The target is a DUF7344 domain-containing protein from Natrinema sp. CBA1119.

Target sequence: MTNTECGRAFPMSLEDVFQAVSNSRRRRVILSVDRVENGVDANQLSIEIASRENAIDPSKMTGEQRSRVYVNLVQDHLITLDELNVARYDPRSKLVKATDTTAPLARLIREVTADCYTPVEDAGE

Starting binder sequence: SEAEEFYRKAMKDVLVNAIIMNELEDKAEKKGKLTEEMKELVDEANELAKKLVKIMDEHIDDPDNPEANKELKKLMKKFKKVLKEFKKLAKQ

Predicted structure:
Amino acid sequence: MTNTECGRAFPMSLEDVFQAVSNSRRRRVILSVDRVENGVDANQLSIEIASRENAIDPSKMTGEQRSRVYVNLVQDHLITLDELNVARYDPRSKLVKATDTTAPLARLIREVTADCYTPVEDAGE
Amino acid sequence: SEAEEFYRKAMKDVLVNAIIMNELEDKAEKKGKLTEEMKELVDEANELAKKLVKIMDEHIDDPDNPEANKELKKLMKKFKKVLKEFKKLAKQ
């Protein structure tokens, strides 16, 4: 087996990879979409992101808090990730699905965030 | 090869450290601790990262290029120095 040339094993340019992972909401989308087989609804993504950013339970979140994230996702980040072929976004169904690049990028993000922050508590329930 | 391994590691280092910096910047901002000095370091690191990824993209099929590799090593050293300074300030 011959080695592939550097960068050709990546389905996208390094500049595109940098763009994809250099925003916290885009990183969260990549992680969430990687965890499911059949896609994640954009509204569900907005709830997850807003909950994490505001450190509040989804059940206590206001519609305004969620709506601001939703608009930003559907007008910016989901379009960007789709153009980069990092996550496929269907604006009609509002589903966001993984592509071939989702898993490698999600792995990169997980490795980096484990080094940067180590959550102390995971009850395993 | 050695040249391909260096290239691969450089690519990973740039991306990993850019993500770490972005996470630390966001955390500092949410705490109201993001200073002008920290913002300047972020700007410098981003400019260095853009230069690094551009050079790597331009020479992706020629990883043994000695001029490109010399510049990559120089810029990577500067990039890591800027990140080290940023991380120091972020821990205050």

Every structure and binding effect described here is computed, not measured.

Q: Briefly: the binder mutations L15→Y/A18→Q and predicted binding?

A: They impair it severely, so the starting design remains the incumbent, the best so far, on which each step builds. Binder L15 rests on target V17, F18 and L108, and binder A18 on target F18. The variant has no reliable pose, perhaps because larger, more polar side chains fit this greasy patch poorly.

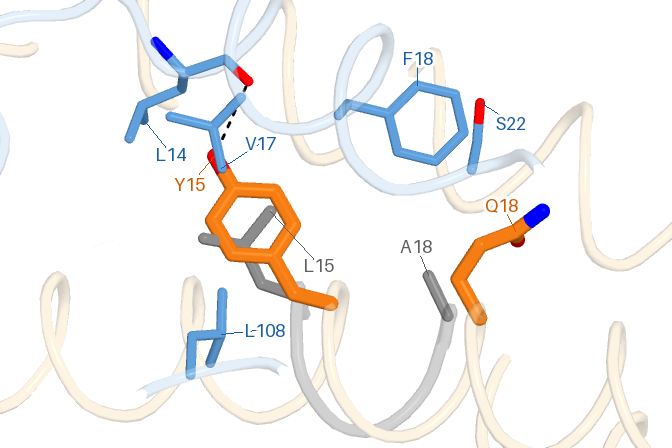
L15→Y/A18→Q near target V17, F18 and L108, with old side chains gray, new ones orange and target residues blue. Throughout, dashed lines are the polar contacts of just the one model drawn; the text follows the consensus of the predictions, so the two can differ.

Q: Assume A18→G/M56→F were introduced. Is binding predicted to drop?

A: Yes, and the model cannot place the binder with confidence. Glycine removes the methyl group lying against target F18 and may loosen the first helix. Binder M56 only grazes target L14, and a rigid ring may not fit there.

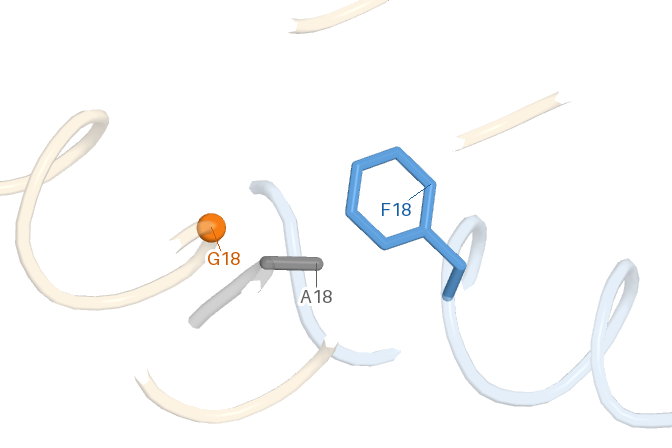
A18→G beside target F18.

Q: Does L15→E/V53→I make this a better binder in the model?

A: No, a much worse one, with no dependable pose. Glutamate would put a charge among target V17, F18 and L108, where burying it is probably costly. The other mutation only modestly enlarges binder V53, which lies against target L14 and E15.

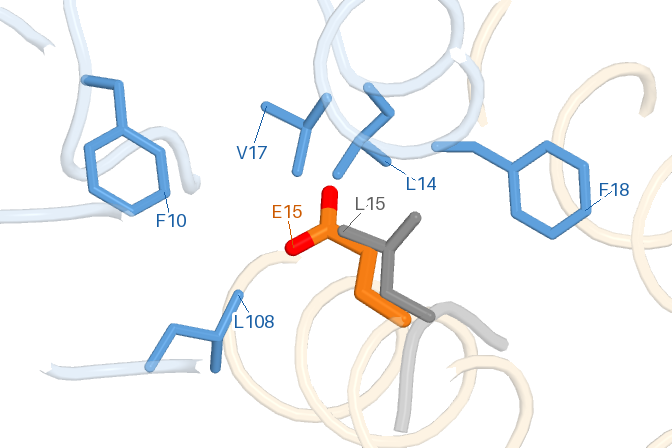
L15→E near target V17, F18 and L108.

Q: Can I order E4→K/V16→I without expecting to lose binding?

A: No, predicted binding drops, and the pose becomes uncertain. Binder E4 has no stable contact, while binder V16 touches target V112. A charge reversal or a tighter squeeze could matter, but the contacts leave the loss unexplained.

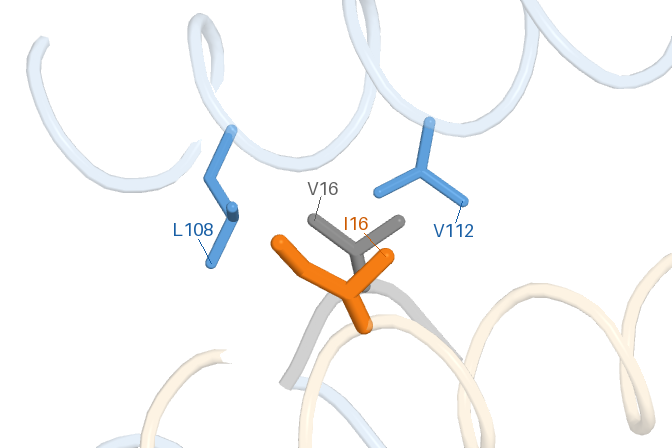
V16→I near target L108 and V112.

Q: Briefly: E23→Q/L24→F and predicted binding?

A: They impair it greatly, leaving no trustworthy pose. Binder E23 lies against target T113 and forms a salt bridge with target R27, which neutral glutamine cannot keep. Binder L24, touching target C116, also grows bulkier, so either mutation could be responsible.

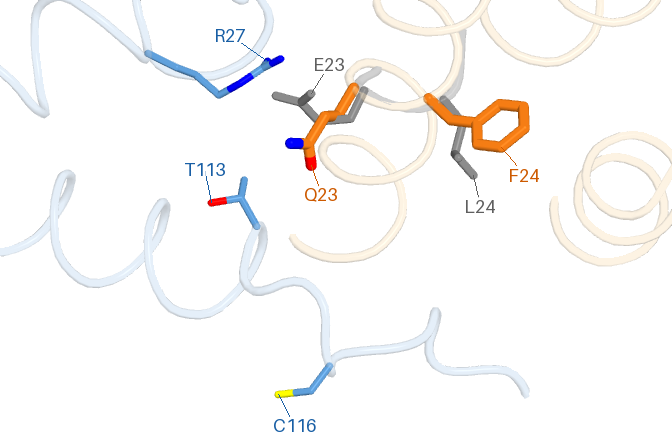
E23→Q/L24→F near target R27, T113 and C116.

Q: Assume N22→L/D61→W were introduced. Is binding predicted to drop?

A: Yes, and no clear pose emerges. Binder N22 hydrogen-bonds to target R27, and binder D61 forms a salt bridge with target R8. Hydrophobic replacements would plausibly deprive both arginines of their polar partners.

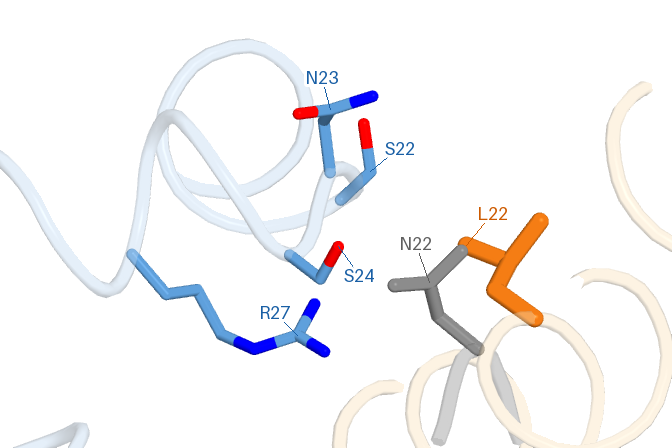
N22→L near target S22, S24 and R27.

Q: Does N46→S/D57→F make this a better binder in the model?

A: No, a far worse one, with its placement unresolved. Binder N46 merely brushes target F18, but binder D57 hydrogen-bonds to the backbone of target L14 and E15. Phenylalanine cannot do that, which may outweigh relieving the repulsion from target E15.

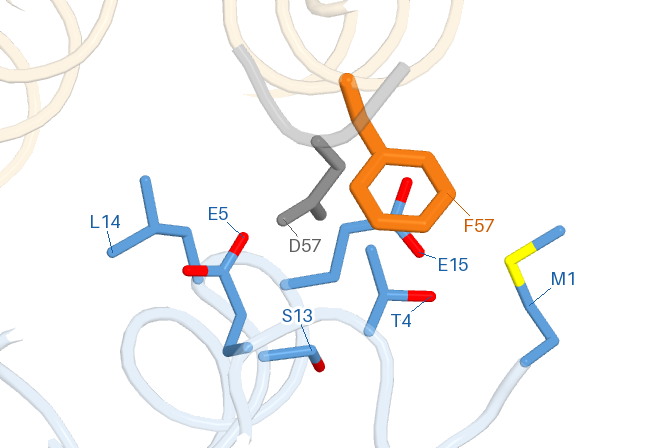
D57→F near target S13, L14 and E15.

Q: Can I order M11→Q/D26→A without expecting to lose binding?

A: Yes, predicted binding improves greatly, and this variant becomes the incumbent. Binder M11 rests against target L14. Glutamine keeps that contact, reaches target R8 and A9, and hydrogen-bonds to the backbone of target G7 and A9. Alanine gives up binder D26's faint touch on target S24. The pose shifts, bringing binder E4 and R8 against the same target loop. An amide suits exposed backbone, though neither mutation is tested alone.

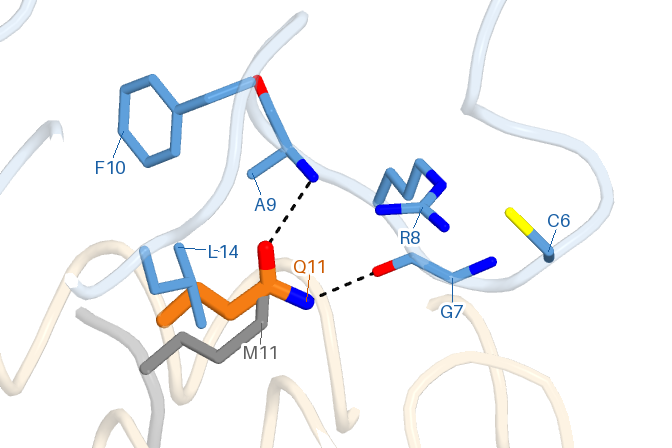
M11→Q near target G7, R8, A9 and L14.

Q: Briefly: L15→V/V53→I and predicted binding?

A: No real effect, so the incumbent stays. Valine at binder position 15 keeps target F10 and V17 but loses F18 and L108. Binder I53 now reaches target F18, perhaps compensating, while binder K12, K50 and D57 each shed a contact. Tolerance of V53→I here points to L15→E as the earlier problem, although the surrounding design has changed.

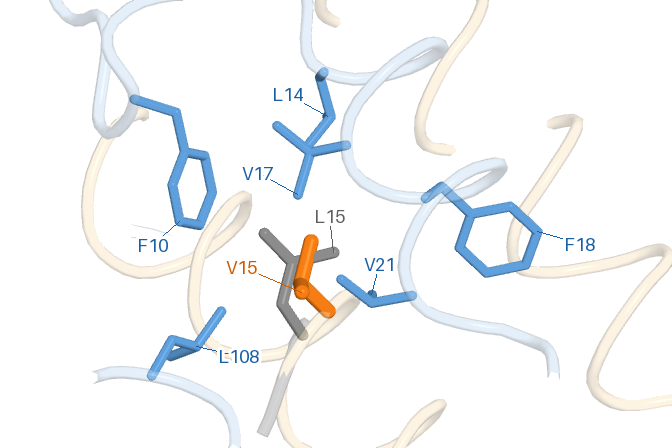
L15→V near target F10, V17, F18 and L108.

Q: Assume D57→S/A90→W were introduced. Is binding predicted to drop?

A: Yes, sharply, and the pose is no longer reliable. Binder A90 has no lasting contact, so suspicion falls on binder position 57. Serine is polar but may be too short to replace aspartate's hydrogen bonds to the backbone of target L14 and E15.

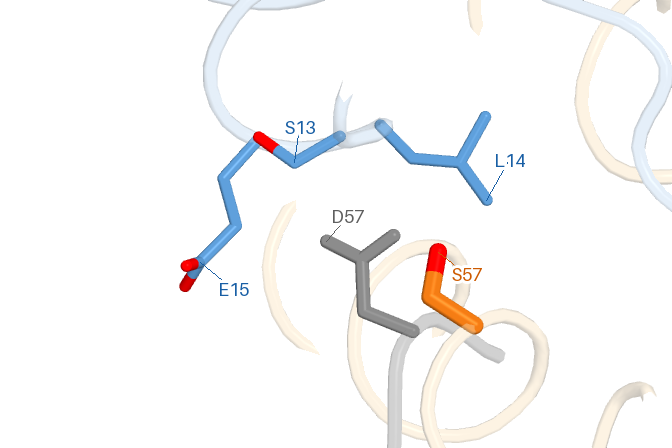
D57→S near target S13, L14 and E15, with the variant overlaid on the earlier design's pose.

Q: Does L15→R/L24→A make this a better binder in the model?

A: No, a much worse one that the model cannot position reliably. Binder L24 now only skims target T118, whereas binder L15 nestles among target F10, V17, F18 and L108. Arginine, like glutamate, probably brings an unwelcome charge to that patch.

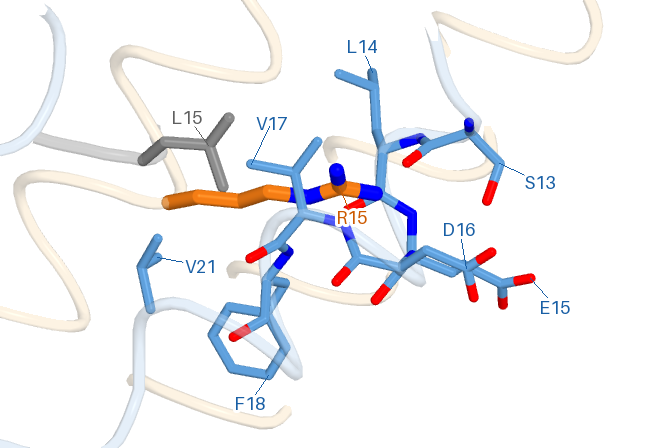
L15→R near target V17, F18 and V21, with the variant overlaid on the earlier design's pose.

Q: Can I order K27→L/K91→Y without expecting to lose binding?

A: Yes, predicted binding holds about steady, and the incumbent is kept. Leucine loses binder K27's contact with target Y117, and binder position 91 has no consistent contact before or after. Both positions appear peripheral.

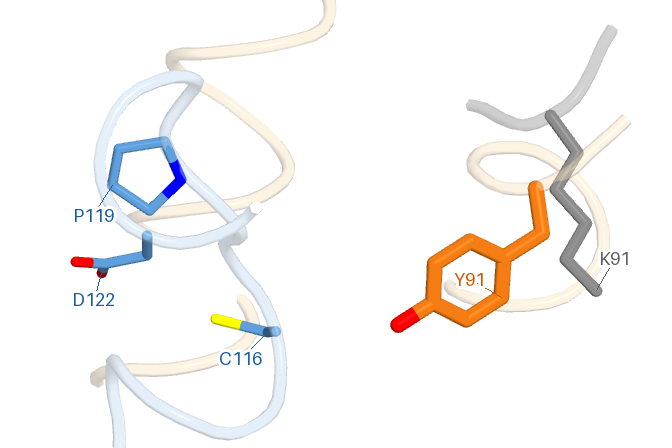
K91→Y shown with target C116, P119 and D122.

Q: Briefly: L24→T/D57→L and predicted binding?

A: They impair it badly, and no convincing pose remains. Binder L24 has only its light touch on target T118 to lose. Leucine resembles binder D57 in shape but cannot hydrogen-bond to the backbone of target L14 and E15, suggesting that shape alone is insufficient.

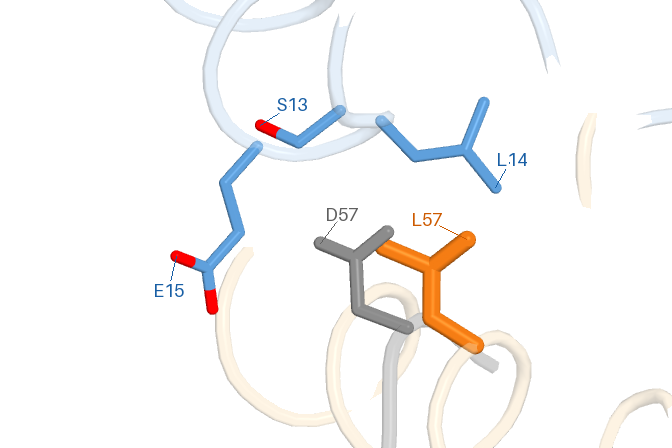
D57→L near target S13, L14 and E15.

Q: Assume Q11→K/I20→T were introduced. Is binding predicted to drop?

A: Yes, steeply, with the pose left in doubt. Lysine removes the amide that binds the backbone of target G7 and A9, and puts a positive charge near target R8. Threonine offers target V112 and C116 less hydrophobic surface than binder I20 does. Either could contribute.

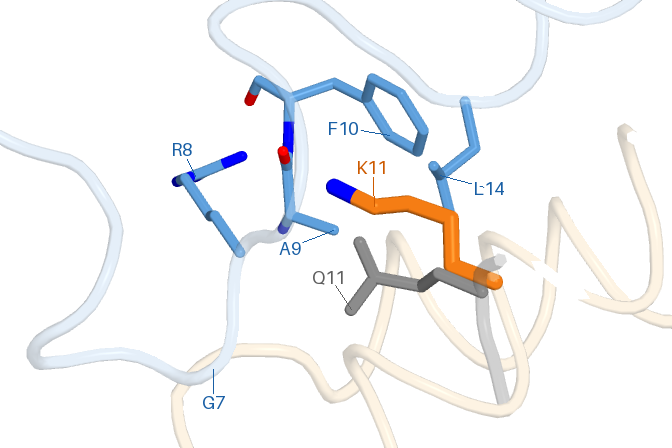
Q11→K near target G7, R8 and A9, with the variant overlaid on the earlier design's pose.

Q: Does I20→Q/K30→E make this a better binder in the model?

A: No, it is about the same, and the incumbent stands. Glutamine loses target C116 and only grazes target V112, while glutamate gives up binder K30's hydrogen bond to the backbone of target E53. These contacts seem dispensable, hinting that Q11→K matters more than I20→T in the previous step.

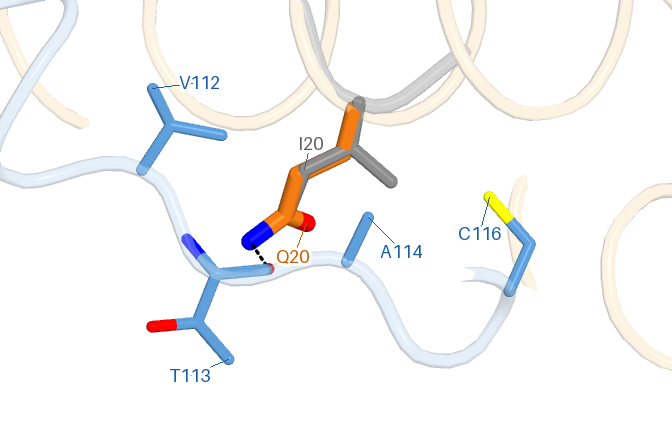
I20→Q near target V112 and C116.

Q: Can I order N22→S/K30→A without expecting to lose binding?

A: Yes, predicted binding improves, making this the new incumbent. Binder S22 keeps asparagine's hydrogen bonds to target R27 and the backbone of target S22, but loses the one to target S24. Binder A30 just brushes target E53 instead of hydrogen-bonding to it. The pose shifts: binder N46 and V53 settle against target F18, while binder E4 and R8 leave target G7 and R8. Smaller side chains may allow closer seating around target F18, but the credit cannot be divided.

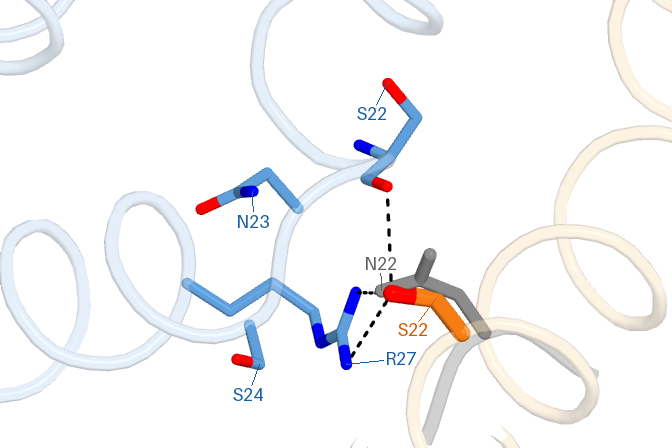
N22→S near target S22, S24 and R27.

Q: Briefly: L15→F/K54→R and predicted binding?

A: They impair it. Phenylalanine keeps target V17 and F18 but trades F10 and L108 for V21. The pose shifts, pulling binder I19 off target V21 and L108, and binder V53 off target F18. New salt bridges, from binder R54 to target E15 and binder K12 to target D115, apparently cannot offset the disturbed packing.

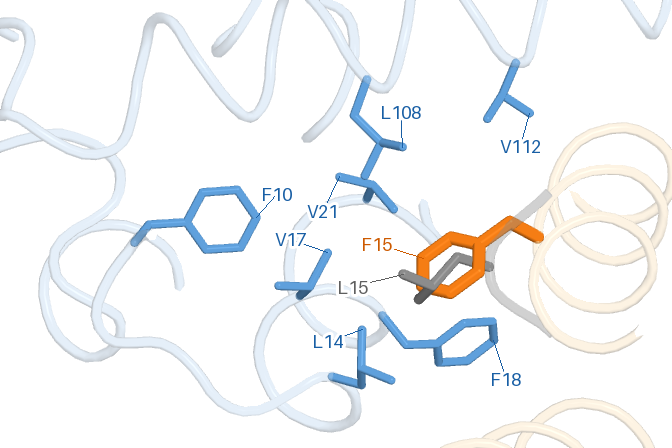
L15→F near target F10, V17, F18, V21 and L108.

Q: Assume E23→M/M56→Y were introduced. Is binding predicted to drop?

A: Yes, by a wide margin. The binder adopts a different pose, with binder M23 against target V21, L108, I109 and V112, and the salt bridge to target R27 gone. Tyrosine loses binder M56's contact with target L14. As with E23→Q, removing the charge may cost an anchor, though the accompanying mutation clouds that inference.

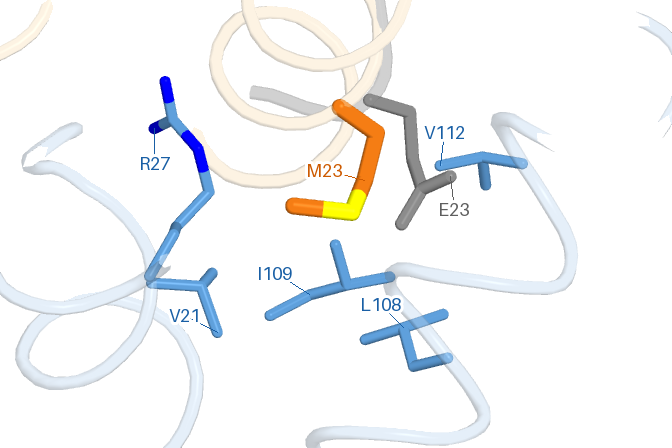
E23→M near target V21, R27, L108 and V112, with the old binder overlaid on the new pose.

The best design overall carries M11→Q/N22→S/D26→A/K30→A. It has a confidently modelled interface and is predicted to bind far better than the starting design.

Final binder sequence: SEAEEFYRKAQKDVLVNAIIMSELEAKAEAKGKLTEEMKELVDEANELAKKLVKIMDEHIDDPDNPEANKELKKLMKKFKKVLKEFKKLAKQ

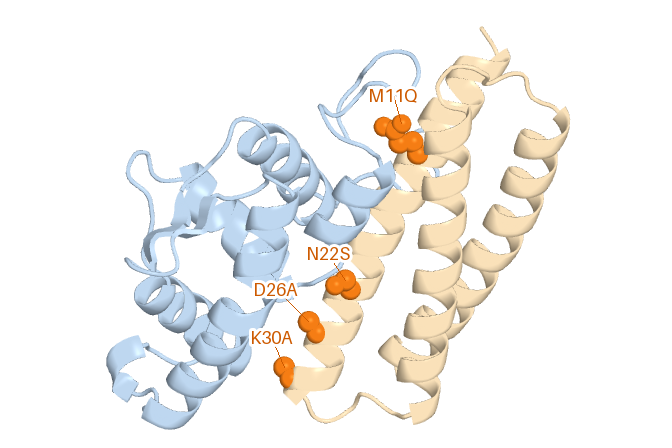
The final complex, with the target pale blue, the binder pale orange and side chains that differ from the start as orange spheres.

Q: What do the predictions favor in a binder for this target?

A: They favor compact hydrophobic side chains over target F10, L14, V17, F18, V21, L108 and V112, supplied by binder L15, V16, A18, I19, A49, V53 and M56. Binder position 15 suits leucine, or valine alongside I53, while every variant with a charge or aromatic ring there fares worse.

Around this patch, they favor specific polar partners: binder E23 for the salt bridge with target R27, a small hydrogen-bonding residue such as serine at binder position 22, and binder D57 for the backbone of target L14 and E15. Glutamine at binder position 11 accompanies the largest gain, although in the final pose it retains only its contact with target L14. Binder positions 20, 27, 30 and 91 look more permissive.

Since mutations come in pairs, these preferences are inferences. The predictions argue against replacing binder E23 or D57, placing aromatic rings at binder position 56, and trading hydrophobic packing for extra salt bridges.